The target is the bacterial flagellar protein FliS: MNGYQKYKENSIYSMSGPELLLLLYEEAIRRLSKAEYALEDKEYGMFEDSLLRTSRIVRYLIDILDMQQPISRDLRRIYQYLIYDISRIKAGREREKEEIGRVRRILSELKDAFDQASLKVKDTHVVQNRGILG

The starting design is a 94-residue helical minibinder: GLSEEEIRELFREFDRKFDEAIRNAKSPEERRRYERIHDRFRRFIETASPRELAAFAFLLKLLRDAMGGSGDPERMADHVEVLLDLFERLRRRR

Predicted complex (target, then binder):
Amino acid sequence: MNGYQKYKENSIYSMSGPELLLLLYEEAIRRLSKAEYALEDKEYGMFEDSLLRTSRIVRYLIDILDMQQPISRDLRRIYQYLIYDISRIKAGREREKEEIGRVRRILSELKDAFDQASLKVKDTHVVQNRGILG
Amino acid sequence: GLSEEEIRELFREFDRKFDEAIRNAKSPEERRRYERIHDRFRRFIETASPRELAAFAFLLKLLRDAMGGSGDPERMADHVEVLLDLFERLRRRR
């Protein structure tokens, strides 16, 4: 995305909806990294809190899906799997350490896919105030 | 986008949802959590720039439209907390 040019234009009107949703993916990824560091340091309170907050972000993403969109069922299934996997990580702690990386990678791939889809919408001059994730 | 009046009505709607959630909280701990998030919500509305308000309202409207009029108060609080966390992080970066 040519973010510098688009970012300047959006500073007059706020960030666009797609850009705001990308930031939620980034926050979820950051919280997973924090959970991983906390686990390495045996800071289990911070580990569990970081995973909880990651799950809350993913649940927001599920709840705003426009189920009329063709890909929304697939996205919901993926998000529900991520929430399940995060619960496994919380329960397993060190035994499931490598799964933290897997969840982070999946979220990164979803973020990149969403970013590419939002660029195509902007190219057609159709940016709606609806959930583009559907 | 949303008009200023639509944004204000949306915020009043969620303000009322928090009042109800607090009134009906199942435990003192749950009530205190809802009160803390409600206070954060009100402070954000009072201190946010017009651009921040419009962005926050967009994300809040997506949630309202997808969930309808009657939702689980715990889930509503979780979602509003997610959004507040996002915007507080954006303020620290900018």

The site on FliS is largely helical. It combines a nonpolar surface (G17, L20, L21, L23, L24, I57, Y60, I64) with charged residues (E27, R30, R31, R53, R56, R59, D63), and the binder meets it mainly through helices 3 and 4.

Every structure and outcome here is a prediction, with no affinity measurement behind it. Each round alters the best design so far, called the parent. Target residues are marked "FliS" or "target"; all others belong to the binder.

## Round 1: F56L

Q: F56, in helix 3, has no steady contact with FliS. What does a smaller leucine do here?

A: Predicted affinity increases, and F56L joins the parent. L56 makes no steady contact either, but L59 now packs against target Y60, so the benefit may be indirect.

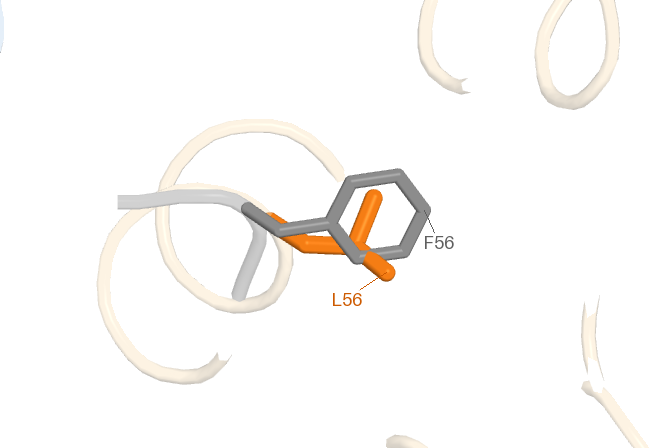
F56L, with no target residue near enough to draw; close-ups show old side chains in gray, new ones in orange and target residues in blue. Dashes in these pictures mark polar contacts in a single prediction; the discussion ignores those that don't recur across predictions.

## Round 2: L62K/L63F/R75D

Q: In helix 3, L62 touches target I64, and L63 touches target Y60 and I64. In helix 4, R75 pairs with target D63 but sits near target R59. What if all three change?

A: The set is computed to be unfavorable. K62 still reaches target I64, but F63 only grazes its partners. D75 pairs with target R59 while facing target D63, apparently trading one repulsion for another.

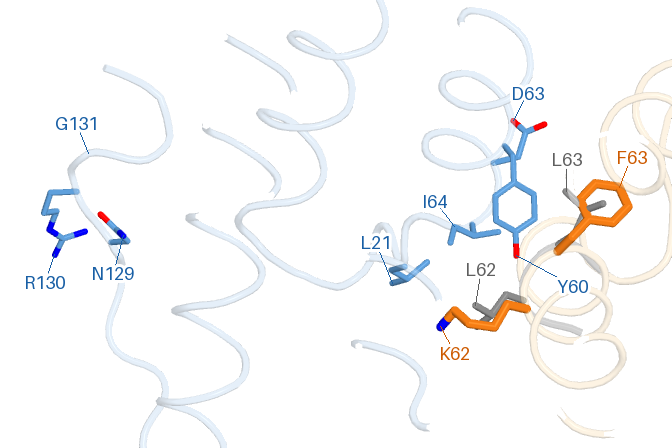
L62K/L63F beside target L21, Y60, D63 and I64.

## Round 3: A66V

Q: A66, in helix 3, rests against target I64. How does valine compare?

A: Predicted affinity decreases sharply. V66 touches both D63 and I64 of FliS, but its branched side chain may crowd this spot, and valine generally suits helices less well than alanine.

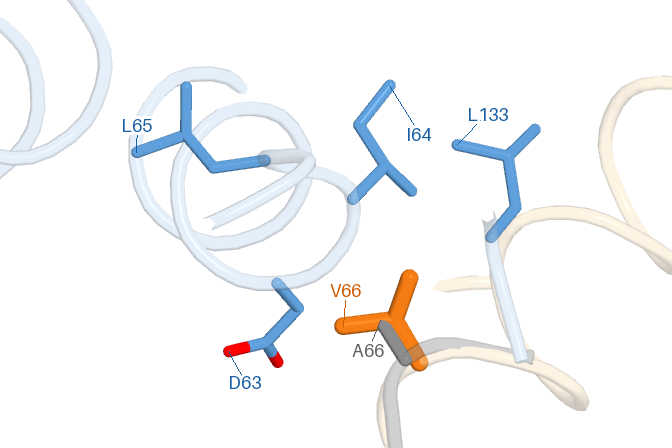
A66V near target D63, I64 and L65.

## Round 4: L86A

Q: L86, in helix 4, lies against target L23 and L24. What happens when it is trimmed to alanine?

A: The substitution is computed to be strongly unfavorable. A86 hardly reaches either leucine, and A55, L59 and L62 also lose contacts. The longer side chain probably helps seat both helices.

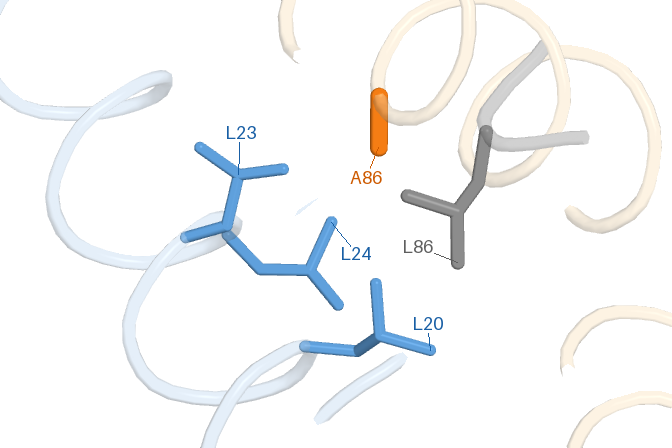
L86A with target L20, L23 and L24.

## Round 5: L59A/D78T/L86Q

Q: L59 packs against target L20 and Y60, D78 in helix 4 forms a salt bridge with target R56, and L86 covers target L23 and L24. How do alanine, threonine and glutamine fare?

A: Predicted affinity decreases greatly. The binder shifts, A59 loses its packing with target Y60, T78 cannot form the salt bridge, and Q86 meets target E27 instead of the leucines. Any of these could contribute.

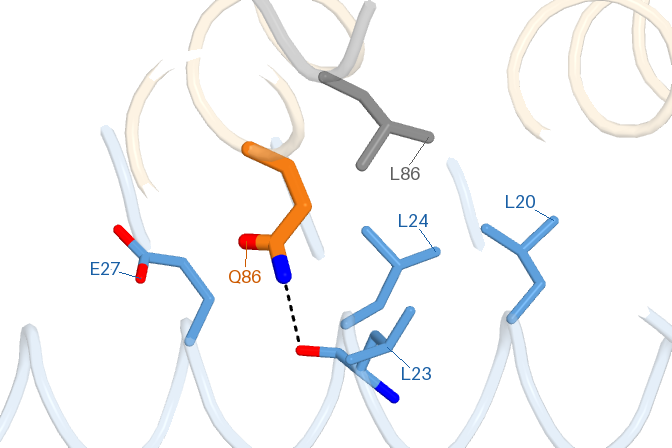
L86Q among target L20, L23, L24 and E27.

## Round 6: L59E/L83F/R93A

Q: L59 touches target L20 and Y60. In helix 4, L83 meets the same tyrosine, while R93 brushes target L23 and E26. What does replacing them do?

A: The combination is computed to be highly unfavorable. In a shifted pose, E59 hydrogen-bonds to target Y60 without the old packing, F83 scarcely reaches that ring, and A93 has no steady partner. Putting a charge on a nonpolar surface is one likely cost.

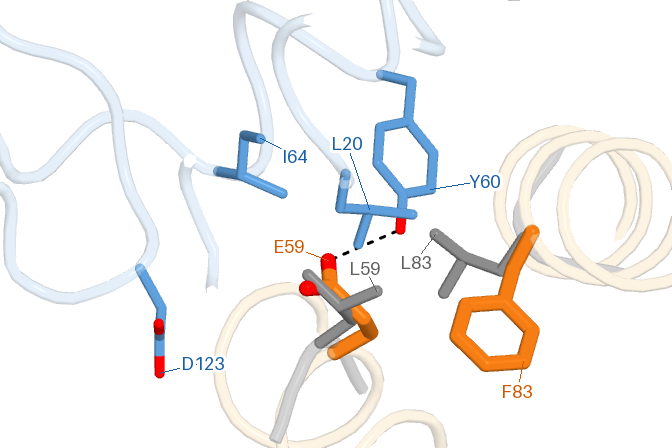
L59E/L83F near target L20, Y60 and I64, with the old binder laid onto the new pose.

## Round 7: L86E

Q: How does glutamate behave in place of L86, against target L23 and L24?

A: There is a large decrease in predicted affinity. E86 gives up the leucine contacts and lies near target E27, the binder moves, and L90 leaves target L23. Lost packing and charge repulsion plausibly add up.

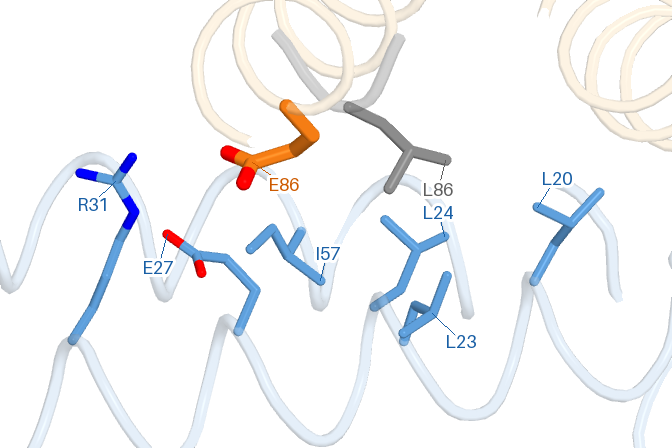
L86E facing target L23, L24, E27 and R31.

## Round 8: F58Y/L86A/R89E

Q: F58, in helix 3, covers target G17, and L86 meets target L23 and L24. R89, in helix 4, pairs with target E27 beside target R30. What is the joint effect of these substitutions?

A: Predicted affinity decreases. Y58 stays on target G17, A86 touches target L20, and E89 pairs with target R30 but now shares a charge with nearby target E27. The loss is milder than with L86A alone, suggesting that the other substitutions partly compensate.

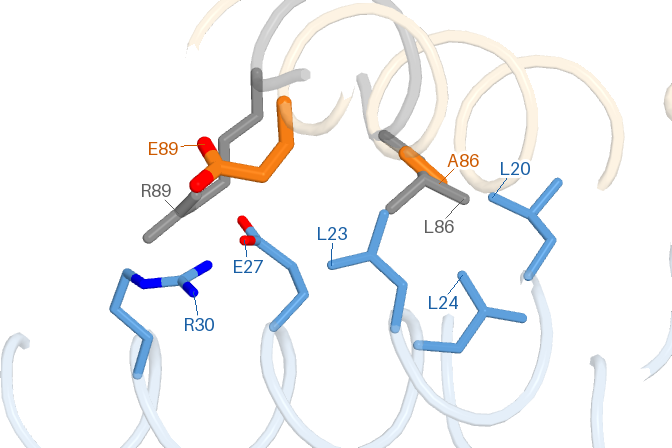
L86A/R89E with target L20, L23, L24, E27 and R30.

## Round 9: L62F

Q: L62 leans on target I64. What does an aromatic ring do in its place?

A: It is computed to be very unfavorable. F62 keeps the contact, but the binder repositions, perhaps to accommodate the rigid ring.

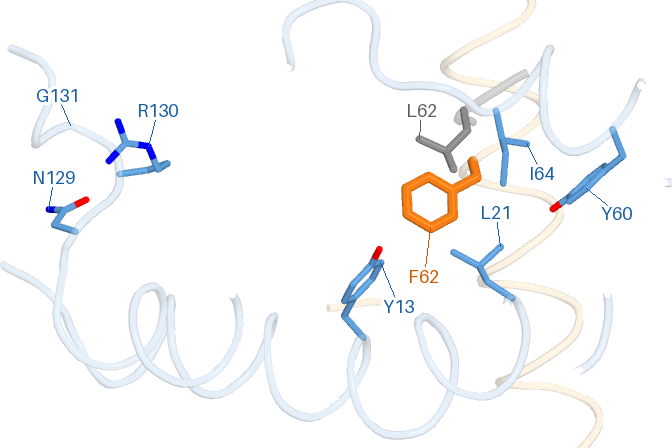
L62F near target L21, Y60 and I64.

## Round 10: D78N/H79M/V82W

Q: Along helix 4, D78 pairs with target R56, H79 lies against target R59 and Y60 and hydrogen-bonds to target D63, and V82 touches target R56 and I57. What follows from changing this stretch?

A: Predicted affinity decreases steeply, and the binder can no longer be placed reliably. Tryptophan's bulk and the removal of polar interactions are both possible causes.

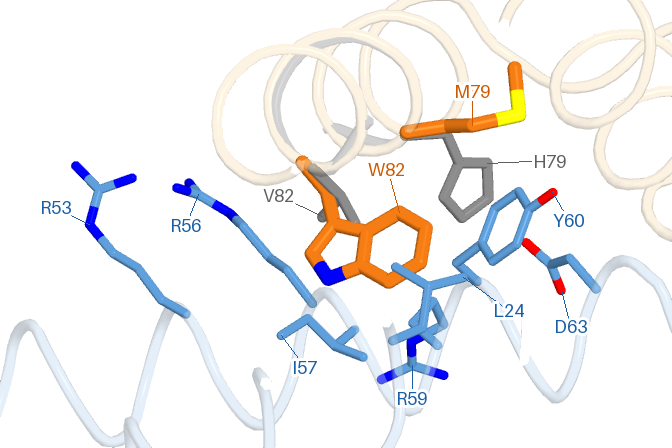
H79M/V82W laid onto the parent's pose, near target R56, I57, Y60 and D63.

## Round 11: F58H/V82Y/D85W

Q: F58 sits over target G17, V82 contacts target R56 and I57, and D85 in helix 4 pairs with target R53. How do three new rings fare?

A: They are computed to be strongly unfavorable. No dependable bound arrangement emerges, so crowding at 82 and 85 is only a guess.

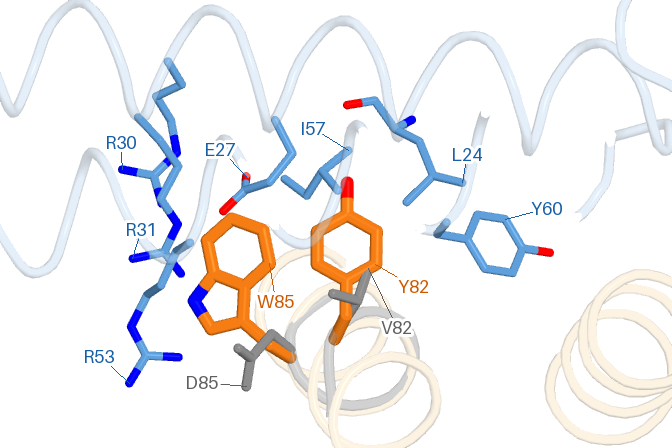
V82Y/D85W overlaid on the parent's pose, with target L24, R31, R53 and I57.

## Round 12: A55T/V82D/L90A

Q: A55 in helix 3 touches target L20, V82 touches target R56 and I57, and L90 in helix 4 touches target L23. What if the first two turn polar and the third shrinks?

A: Predicted affinity decreases heavily, leaving the pose uncertain. Aspartate might look suited to the target's arginine, but all three substitutions reduce nonpolar character, which may matter more.

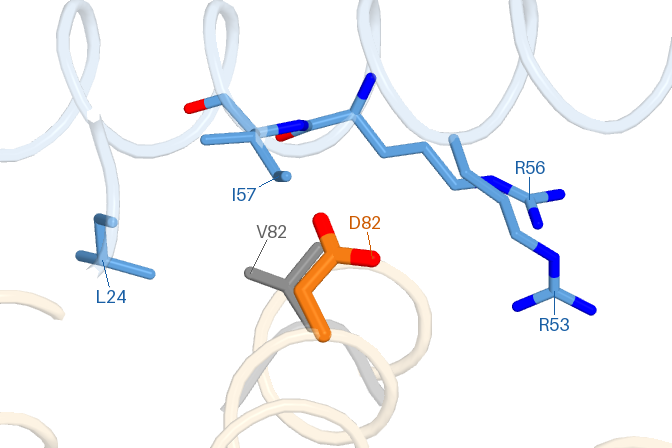
V82D placed on the parent's pose, beside target L24, R53, R56 and I57.

## Round 13: D65I

Q: D65, in helix 3, only grazes target R130. What comes of making it isoleucine?

A: The change is computed to be highly unfavorable. I65 has no steady target partner, and the contacts do not explain so large an effect.

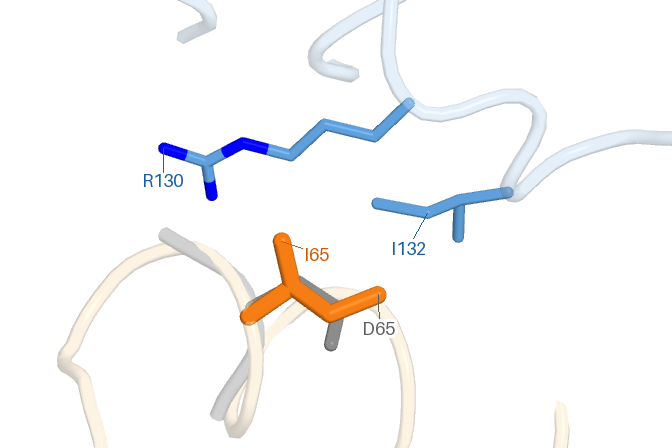
D65I with target R130 and I132.

## Round 14: L59W

Q: L59 packs against target L20 and Y60, with a backbone hydrogen bond to the latter. How does tryptophan compare?

A: Predicted affinity decreases sharply, with no trustworthy pose. The double ring is probably too large for the space leucine fills.

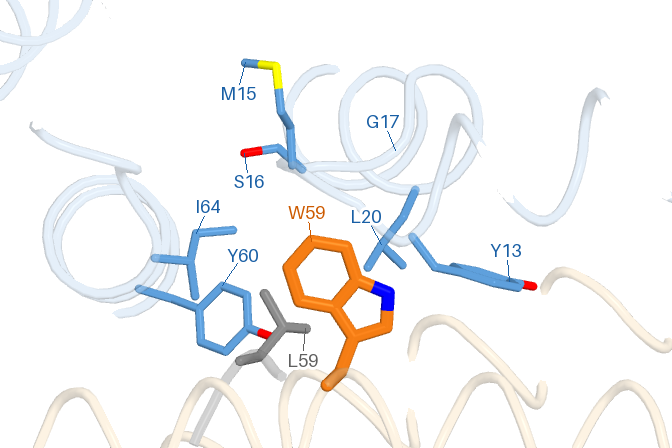
L59W among target G17, L20, Y60 and I64.

## Round 15: D85N

Q: D85 forms a salt bridge with target R53. What does the similarly shaped but neutral asparagine do?

A: D85N is computed to be unfavorable. N85 makes only glancing contact with the arginine, which suggests that the negative charge is what counts.

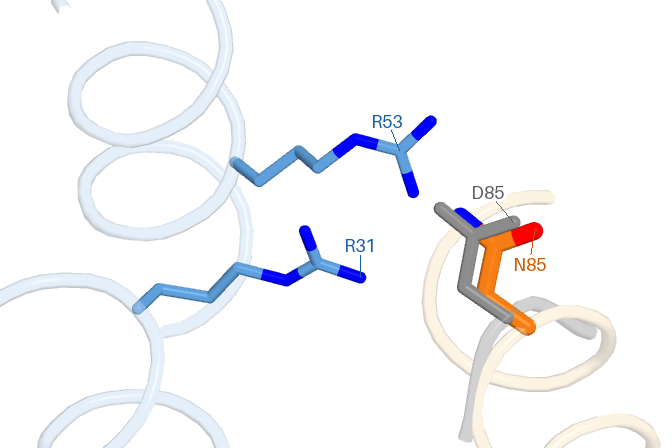
D85N beside target R31 and R53.

## Round 16: F87L

Q: F87, in helix 4, has no lasting target contact. What happens with leucine?

A: Predicted affinity increases, and F87L is carried forward. L87 lightly brushes target I12 and L20. That hardly explains the gain, which may come from packing within the binder.

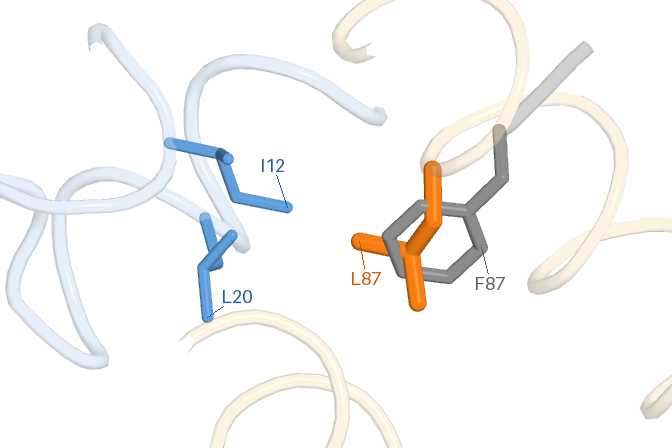
F87L near target I12 and L20.

## Round 17: F18L/M67Q/L83I

Q: F18, in helix 1, has no steady target partner. M67, in helix 3, touches target D63, and L83 touches target Y60. How does this trio of substitutions fare?

A: It is computed to be favorable, and all three enter the parent. Q67 adds a hydrogen bond to the backbone of target D63, I83 stays against the tyrosine, and L18 remains off the interface. Elsewhere, L63 gains contact with target D63, while R51 loses target Y13. The new hydrogen bond may help, but no substitution is tested alone.

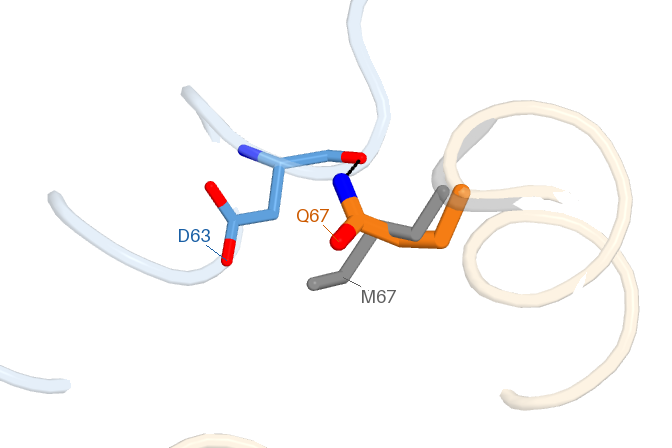
M67Q beside target D63, with the old binder laid onto the new pose.

## Round 18: H79F

Q: H79 packs against target R59, Y60 and D63 and hydrogen-bonds to that aspartate. What if its ring becomes nonpolar?

A: Predicted affinity decreases greatly. F79 touches the same residues but cannot form the hydrogen bond, and Q67 switches from the backbone of target D63 to its side chain. Histidine's polarity seems to supply something that packing cannot.

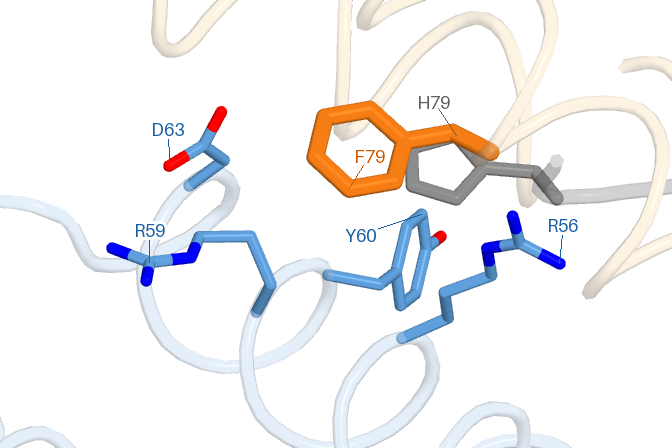
H79F with target R56, R59, Y60 and D63.

## Round 19: L62M/V82Y/L87M

Q: L62 now contacts target L21 and I64, V82 meets target R56 and I57, and L87 skims target L20. What do two methionines and a tyrosine bring?

A: The set is computed to be very unfavorable, and its placement on FliS is unresolved. Every variant that replaces V82 shares this result, which points to that position, although it never changes alone.

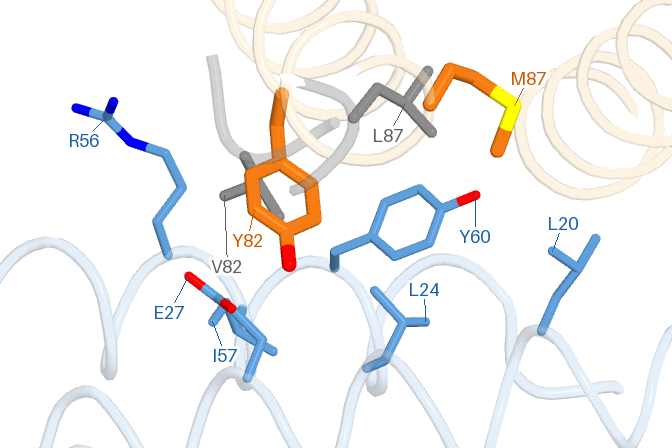
V82Y/L87M near target L20, L24, R56, I57 and Y60.

## What FliS wants from a binder

The best design comes from round 17 and carries F18L/F56L/M67Q/L83I/F87L, with a large increase in predicted affinity over the start and a confidently modelled interface.

Its sequence is: GLSEEEIRELFREFDRKLDEAIRNAKSPEERRRYERIHDRFRRFIETASPRELAALAFLLKLLRDAQGGSGDPERMADHVEVILDLLERLRRRR

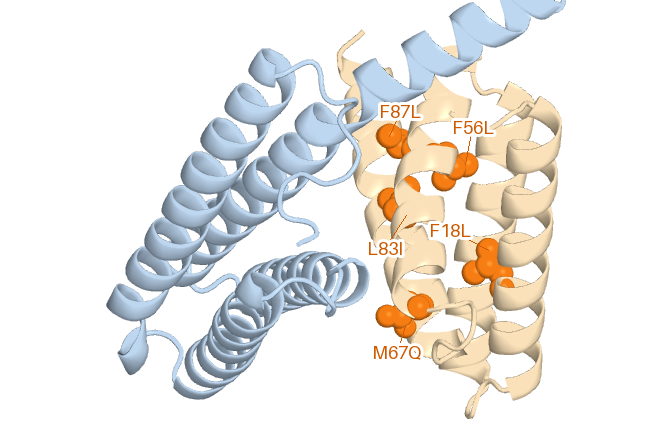
The final complex, with FliS in pale blue, the binder in pale orange and side chains that differ from the start as orange spheres.

The predictions favor a nonpolar center of closely fitted side chains: L59 against target L20 and Y60, L62 and a small A66 against target I64, and L86 against target L23 and L24. Combined substitutions also point, less directly, to a compact V82 against target R56 and I57.

Around that center, they favor specific polar partners: a hydrogen-bonding H79 for target D63 and a negative D85 for target R53. The best design also pairs D78 with target R56 and Q67 with the backbone of target D63, though their separate contributions are unknown. At 56 and 87, which have little or no target contact, leucine is preferred to phenylalanine.

The predictions argue against extra bulk at 59, 62, 66 and probably 82, against shortening or charging L86, and against removing the hydrogen bond at 79 or the charge at 85. They also favor keeping D65, despite its faint contact with the target.